The binder covers a patch of β-strands and neighbouring loops on a CUB domain-containing protein from Ovalentaria, a surface where hydrophobic side chains lie among polar and charged ones. The effects described here, structures and outcomes alike, are a structural model's predictions: plausible, but never measured.

Target sequence: LWLSINCNVVLTEAQGDFTSPCYPQKYPNSHTCKWTMQAPTGFIIQLSFLDFELEEAQDCMYDRVVVNTGSTESKFCGLTARGLTLNSTRNVMEVSFISDFSIQKKGFTVSFQHDLKQAVGMLL

Starting nanobody: QVQLQESGGGLVQAGGSLRLSCAASGSISSIYVTTWYRQAPGKQREWVATMQSSGRPYYASSVEGRFTLSRDNAKNTVYLQMNSLKPEDTAVYYCNLLNNRRDYWGQGTQVTVSS

Backbone model:
Amino acid sequence: LWLSINCNVVLTEAQGDFTSPCYPQKYPNSHTCKWTMQAPTGFIIQLSFLDFELEEAQDCMYDRVVVNTGSTESKFCGLTARGLTLNSTRNVMEVSFISDFSIQKKGFTVSFQHDLKQAVGMLL
Amino acid sequence: QVQLQESGGGLVQAGGSLRLSCAASGSISSIYVTTWYRQAPGKQREWVATMQSSGRPYYASSVEGRFTLSRDNAKNTVYLQMNSLKPEDTAVYYCNLLNNRRDYWGQGTQVTVSS
């Protein structure tokens, strides 16, 4: 039926990808996955949602993806994250996917990479 | 603007092979996801295989072990090598390319597998 994907993992490679379970087929109900991207000190993580479709709801109270950049925690559902790029503030970024008991959509696919953290100020 | 051209379909005997191509032209980044679907007459479109932006392939269980995805990044082309073809593989095969928030679809290429 569906190929399983890694779920609840720490990802340390300099670039990579992951998907919701079963992408591009409908994701399973009552599922929770967490991806923690960890880069070396001095790097940040740039993450792009190449595709994204979850159940739409007010305040994303049902199915949702939550992204923690280190400074902000943002919640997405419907089509709102499609094509979005986010940067972490430090060397860690977390993405969580939570699906409720009903209504399944295509899910999402993500590309990520490490980028060098920009120097603060103009020190030479 | 991206244009897709599928090619490589045709008539083949059961047990034979075909290689489909999905070639993208126009302004396209190196980061894209390519998905093959197929649709037989009177049936719903079904997922066949997806190549992630990293180059990692996924396959439907009905084709795993027989079909292989590959990609030539210099040509912006994804290939679907179809081996050990069965009459059940007869369908129009469509390529979808997802790049920069947009889906692009080809017109489809007919694959017919005779017994």
């Amino acid at each position: 039926l569906w190929l399983s994907i890694n779920c609840n993992v720490v990802l340390t490679e300099a670039q990579g990808d992951f998907t919701s379970p079963c992408y591009p087929q409908k994701y399973p109900n009552s599922h929770t996955c967490k991806w923690t991207m960890q880069a070396p000190t001095g790097f940040i993580i740039q993450l792009s949602f190449l595709d994204f479709e979850l159940e739409e709801a007010q305040d994303c109270m049902y199915d949702r993806v939550v992204v923690n950049t280190g400074s902000t925690e943002s919640k997405f559902c419907g089509l709102t994250a499609r094509g979005l790029t986010l940067n972490s503030t430090r060397n860690v970024m977390e993405v969580s996917f939570i699906s409720d008991f009903s209504i399944q959509k295509k899910g999402f696919t993500v590309s990520f990479q490490h980028d060098l953290k920009q120097a603060v100020g103009m020190l030479l | 603007q991206v244009q897709l051209q599928e090619s490589g379909g045709g008539l083949v005997q059961a047990g034979g092979s075909l290689r489909l191509s999905c070639a993208a032209s126009g302004s396209i980044s190196s980061i894209y996801v390519t998905t093959w679907y197929r649709q037989a007459p009177g049936k719903q479109r079904e997922w066949v295989a997806t190549m992630q932006s990293s180059g990692r392939p996924y396959y439907a269980s009905s084709v795993e072990g027989r079909f292989t995805l590959s990609r030539d990044n210099a040509k912006n082309t994804v290939y679907l090598q179809m081996n050990s073809l069965k009459p059940e593989d007869t369908a129009v095969y469509y390529c979808n390319l997802l790049n920069n928030r947009r889906d692009y679809w080809g017109q489809g290429t007919q694959v017919t597998v005779s017994s």

Numbering runs sequentially along each chain, not by an antibody scheme. At the start, the binder's CDR1 residues I31 and V33 rest on target L50, and its framework W47 lies against target P24 and Q25. CDR2 gathers around target D17, while CDR3 reaches target L50, D51, R82 and G83. Each trial makes one or more swaps in the parent, the best design so far, and is compared with it.

What does Q52S do in CDR2? Predicted affinity falls. In the parent, Q52 lies against target D17 and hydrogen-bonds to target T109. The variant cannot be placed reliably, but serine is probably too short to span the same gap.

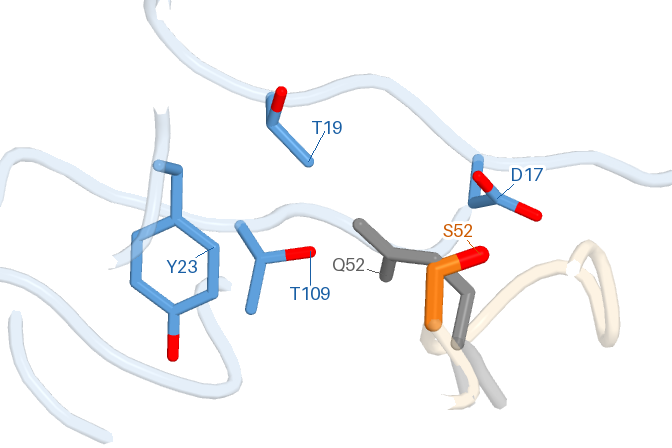
Q52S laid onto the parent's pose, with the old side chain gray, the new one orange, and target D17, T19, Y23 and T109 blue. Only one of the repeated predictions is pictured each time, with dashes for its possible hydrogen bonds; the text follows the consensus of the predictions, so the two can differ.

How does D103S fare in CDR3? It brings a fall in predicted affinity. D103 forms a salt bridge with target R82, which a neutral serine cannot reproduce. That loss may matter in this parent, though the variant's pose is uncertain.

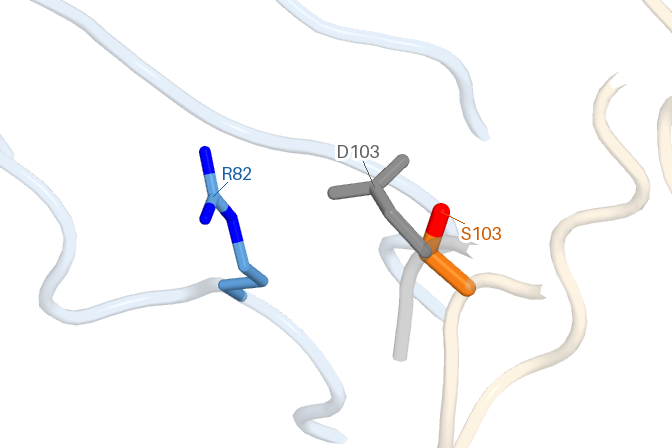
D103S beside target R82.

What happens with S54R in CDR2? Predicted affinity rises, and the variant becomes the parent. Serine's hydrogen bond to target D17 gives way to a faint contact between arginine and target Q15. Elsewhere, binder Q52 gains contact with target L50, binder Y58 with target Y23, and the backbone of binder R101 hydrogen-bonds to target R82. The benefit may come from this wider settling, or from placing a positive charge near acidic D17.

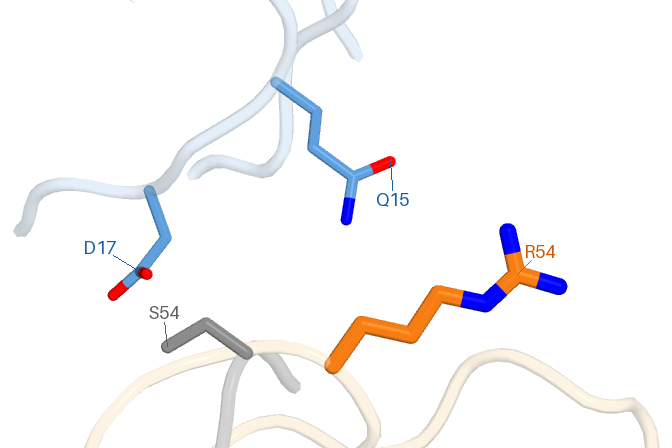
S54R with target Q15 and D17.

What comes of L98Y in CDR3? Predicted affinity falls sharply. The parent's leucine sits against target D51, and with tyrosine no dependable pose emerges. A large, rigid ring may not fit the space that leucine occupies.

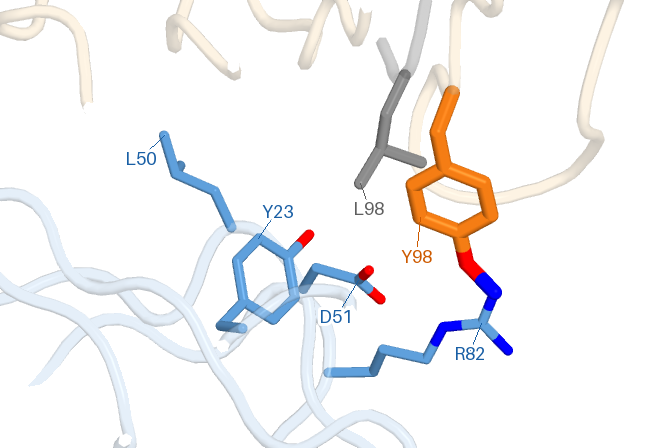
L98Y among target Y23, L50, D51 and R82.

What if Y32S in CDR1 comes with Q52D and R54S in CDR2? The fall in predicted affinity is large, and the binding arrangement becomes unclear. In the parent, Y32 has no lasting target contact and R54 only grazes target Q15. Q52 does more, touching target D17 and L50 and hydrogen-bonding to T109 and the V110 backbone. An aspartate there could repel D17, but the trial cannot apportion the loss among the three swaps.

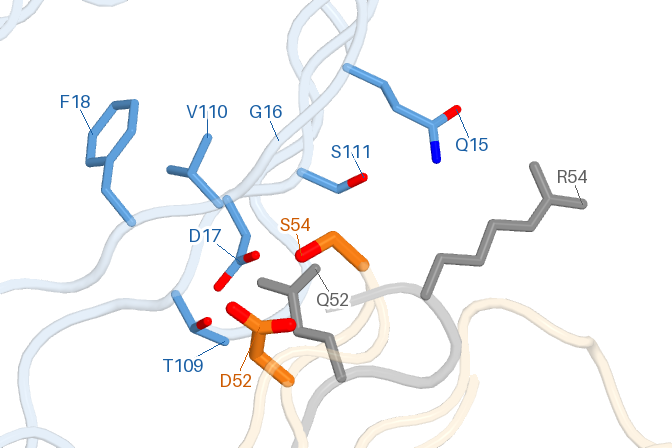
Q52D and R54S overlaid on the parent's pose, near target Q15, D17, T109 and V110.

How does the design respond to R56D in CDR2? Its predicted affinity falls steeply. R56 only brushes target D17 in this parent, but charges act beyond direct contact. The variant has no trustworthy pose, so repulsion between the two aspartates remains an inference.

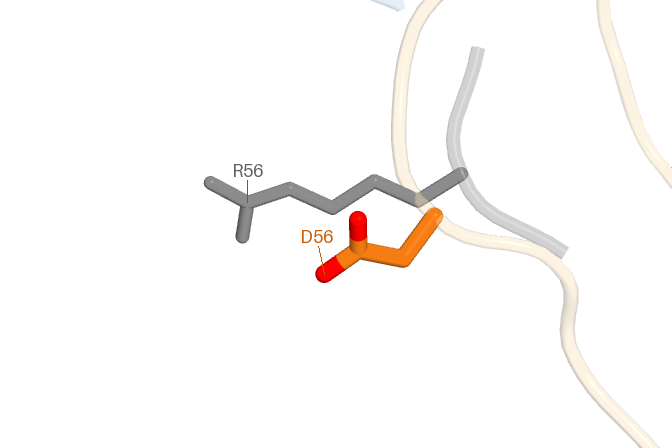
R56D laid onto the parent's pose, with no target residue close enough to draw.

What is the effect of R54E in CDR2? A large fall in predicted affinity follows. Arginine's light touch on target Q15 disappears, glutamate finds no steady partner, and the backbone of binder R101 loses its hydrogen bond to target R82. Arginine, serine and glutamate thus rank in order of charge, as expected if nearby target D17 favors a positive neighbour.

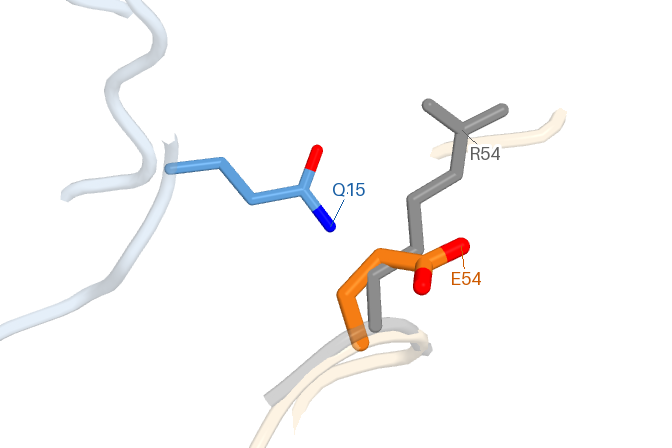
R54E next to target Q15.

Where does Q52N in CDR2 lead? Predicted affinity falls a long way, and the model cannot settle on a pose. Asparagine keeps the amide but is one carbon shorter. In this parent, glutamine's full length may be needed to reach target L50, T109 and the V110 backbone, a reading that also fits the other short replacements.

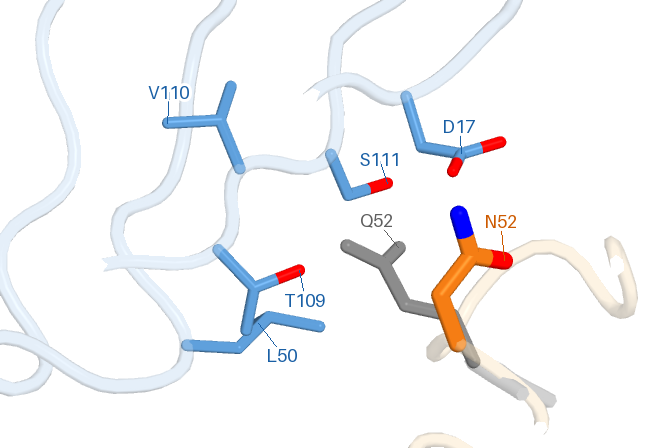
Q52N set on the parent's pose, with target D17, L50, T109, V110 and S111.

How does L98F play out in CDR3? Predicted affinity falls heavily. Leucine's contact with target D51 has no clear counterpart in the poorly placed variant. Since phenylalanine and tyrosine both do badly, their shared ring is a likelier cause than tyrosine's hydroxyl.

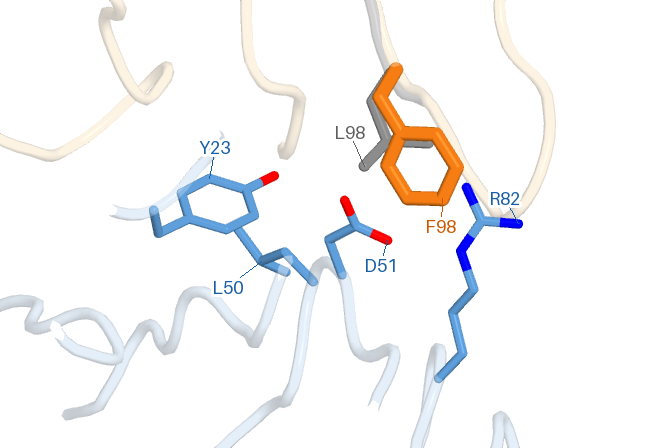
L98F overlaid on the parent's pose, among target Y23, L50, D51 and R82.

What follows from D103E in CDR3? There is a steep fall in predicted affinity. Glutamate keeps the charge that D103 uses to pair with target R82, yet the variant lacks a reliable pose. With the rest of this loop unchanged, the extra carbon may spoil the geometry of the salt bridge.

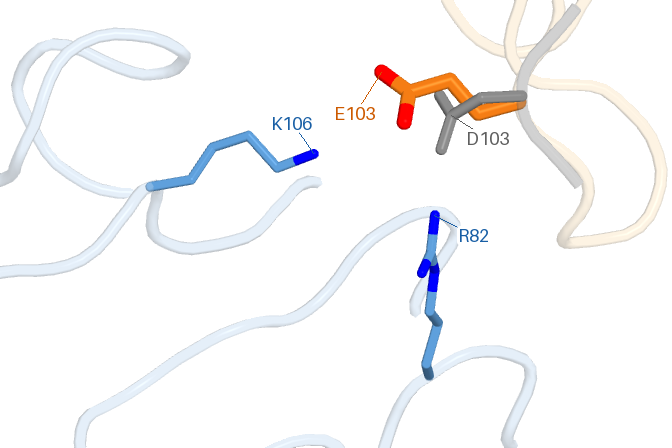
D103E with target R82 and K106.

What does Y58W bring to CDR2? Predicted affinity rises, so the swap is carried forward. Tryptophan keeps tyrosine's contacts with target T19 and Y23 and adds a hydrogen bond to the Y23 backbone. Its broad ring and NH donor plausibly suit a site that offers both a packing surface and an exposed backbone.

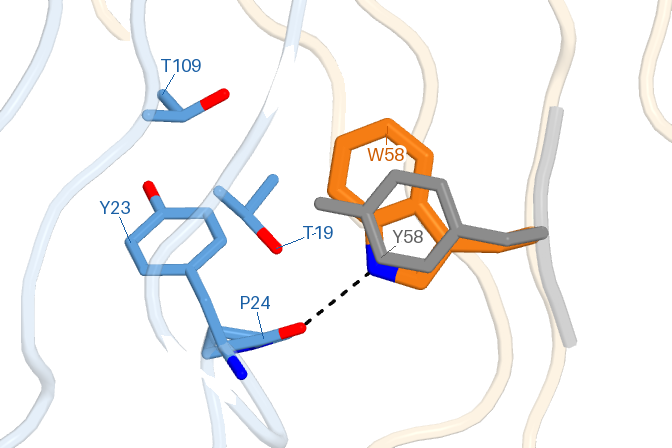
Y58W against target T19, Y23, P24 and T109.

How do P57T in CDR2 and R101G and D103E in CDR3 fare together? Predicted affinity rises, and all three enter the parent. Position 57 has no steady target contact before or after. G101 keeps the backbone hydrogen bond to target R82 but gives up arginine's packing against R82 and G83, while the salt bridge from binder position 103 dwindles to a glancing contact. Meanwhile, binder R54 settles against target Q15 and G16 and hydrogen-bonds to the G16 backbone.

D103E does badly alone in an earlier parent, so its effect appears to depend on context. Glycine might loosen the loop or relieve repulsion from target R82, but no single swap can be credited.

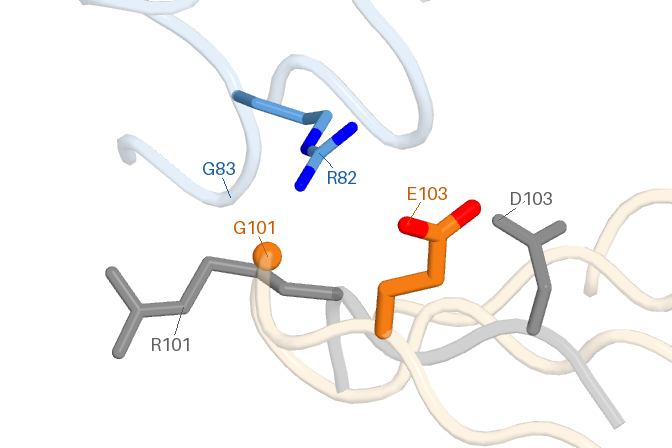
R101G and D103E beside target R82 and G83.

What happens when I31S in CDR1 joins T50Y and W58Y in CDR2? Predicted affinity falls sharply, leaving no clear pose. In the parent, I31 rests on target S48 and L50, T50 skims target Y23 and P24, and W58 covers target T19, Y23 and P24. Serine offers less hydrophobic surface, tyrosine at binder position 50 may crowd the site, and W58Y undoes an earlier gain. Any of these could contribute.

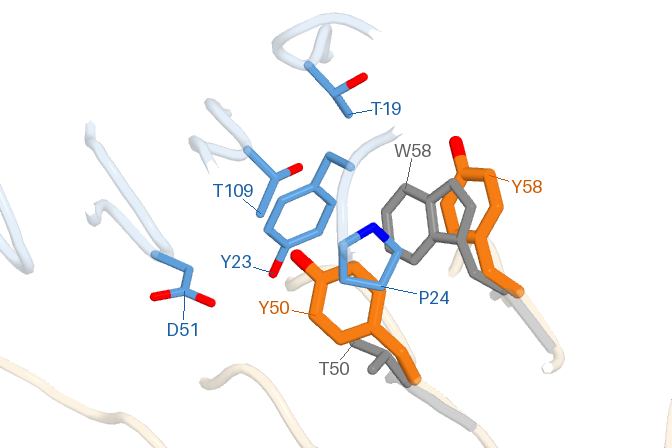
T50Y and W58Y laid onto the parent's pose, near target T19, Y23, P24, D51 and T109.

What is the result of E103W in CDR3? Predicted affinity falls by a wide margin. E103 makes only slight contact with target R82, and the tryptophan variant cannot be positioned with confidence. Added bulk or the loss of attraction to R82 could be responsible.

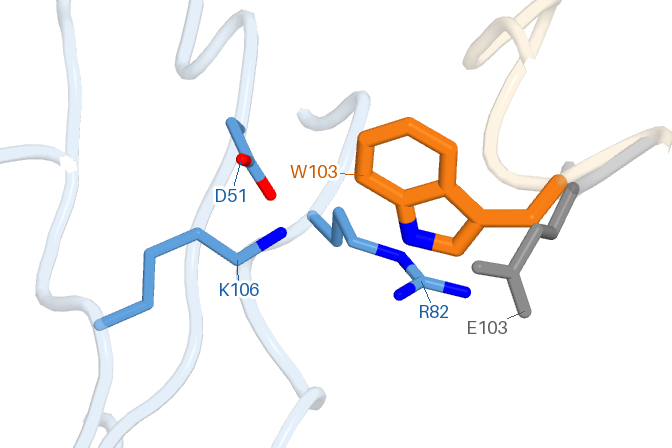
E103W set on the parent's pose, with target D51, R82 and K106.

How does N99D fare in CDR3? Predicted affinity holds about level, and the parent keeps N99. Neither side chain has a lasting contact with the target, which may be why the new charge matters little.

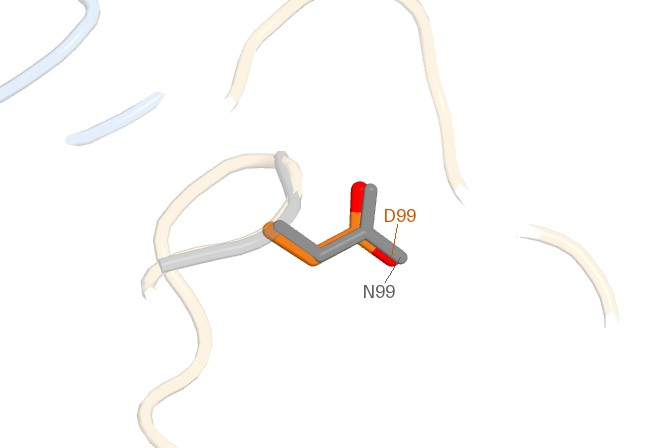
N99D, with no target residue near enough to be shown.

What does R56D in CDR2 do in the current parent? Once more, predicted affinity falls steeply. Here R56 forms a salt bridge with target D17, whereas the variant has no dependable pose. Similar losses in two parents support the idea that an acid is unwelcome opposite D17.

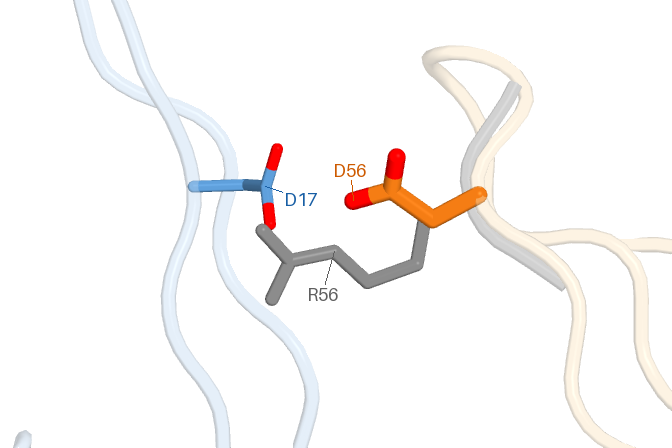
R56D overlaid on the parent's pose, beside target D17.

What comes of V33H in CDR1? The swap brings a large fall in predicted affinity. Valine makes a compact hydrophobic contact with target L50. Histidine is larger and more polar and probably suits that leucine poorly, although its own placement is unresolved.

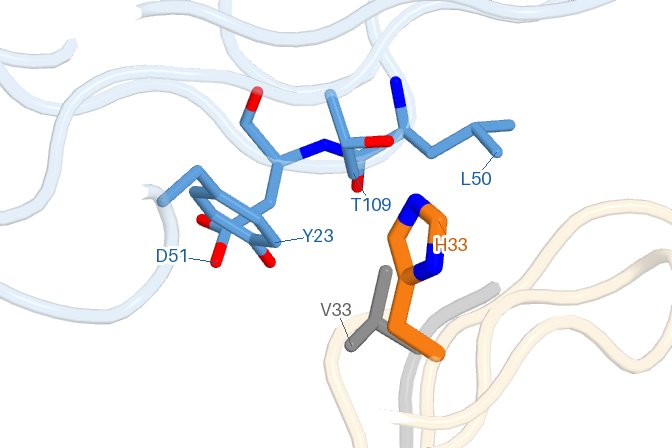
V33H laid onto the parent's pose, among target Y23, L50, D51 and T109.

The best design overall carries S54R, P57T, Y58W, R101G and D103E. Its predicted affinity is far above that of the starting nanobody, and its interface is modelled with confidence.

Final sequence: QVQLQESGGGLVQAGGSLRLSCAASGSISSIYVTTWYRQAPGKQREWVATMQSRGRTWYASSVEGRFTLSRDNAKNTVYLQMNSLKPEDTAVYYCNLLNNGREYWGQGTQVTVSS

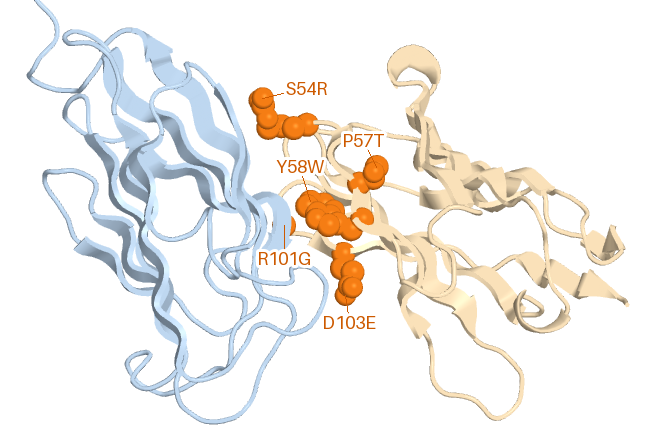
The whole final complex, with the target pale blue, the binder pale orange, and side chains that differ from the start as orange spheres.

For this target, the predictions favor a binder that covers target L50 with aliphatic side chains at binder positions 31 and 33 and a full-length glutamine at 52. They favor broad aromatic rings alongside: W58 over target T19, Y23 and P24, next to framework W47, which meets target P24 and Q25 and is never varied. Along target Q15, G16 and D17, they prefer arginines at binder positions 54 and 56.

Near target D51 and R82, the favored CDR3 has leucine at 98, a backbone hydrogen bond from 101, and an acid at 103 whose best length seems to depend on the residues around it. The changes to avoid in the binder, as modelled, are acids at 54 or 56, shorter side chains at 52, aromatic rings at 98, tryptophan at 103 and histidine at 33.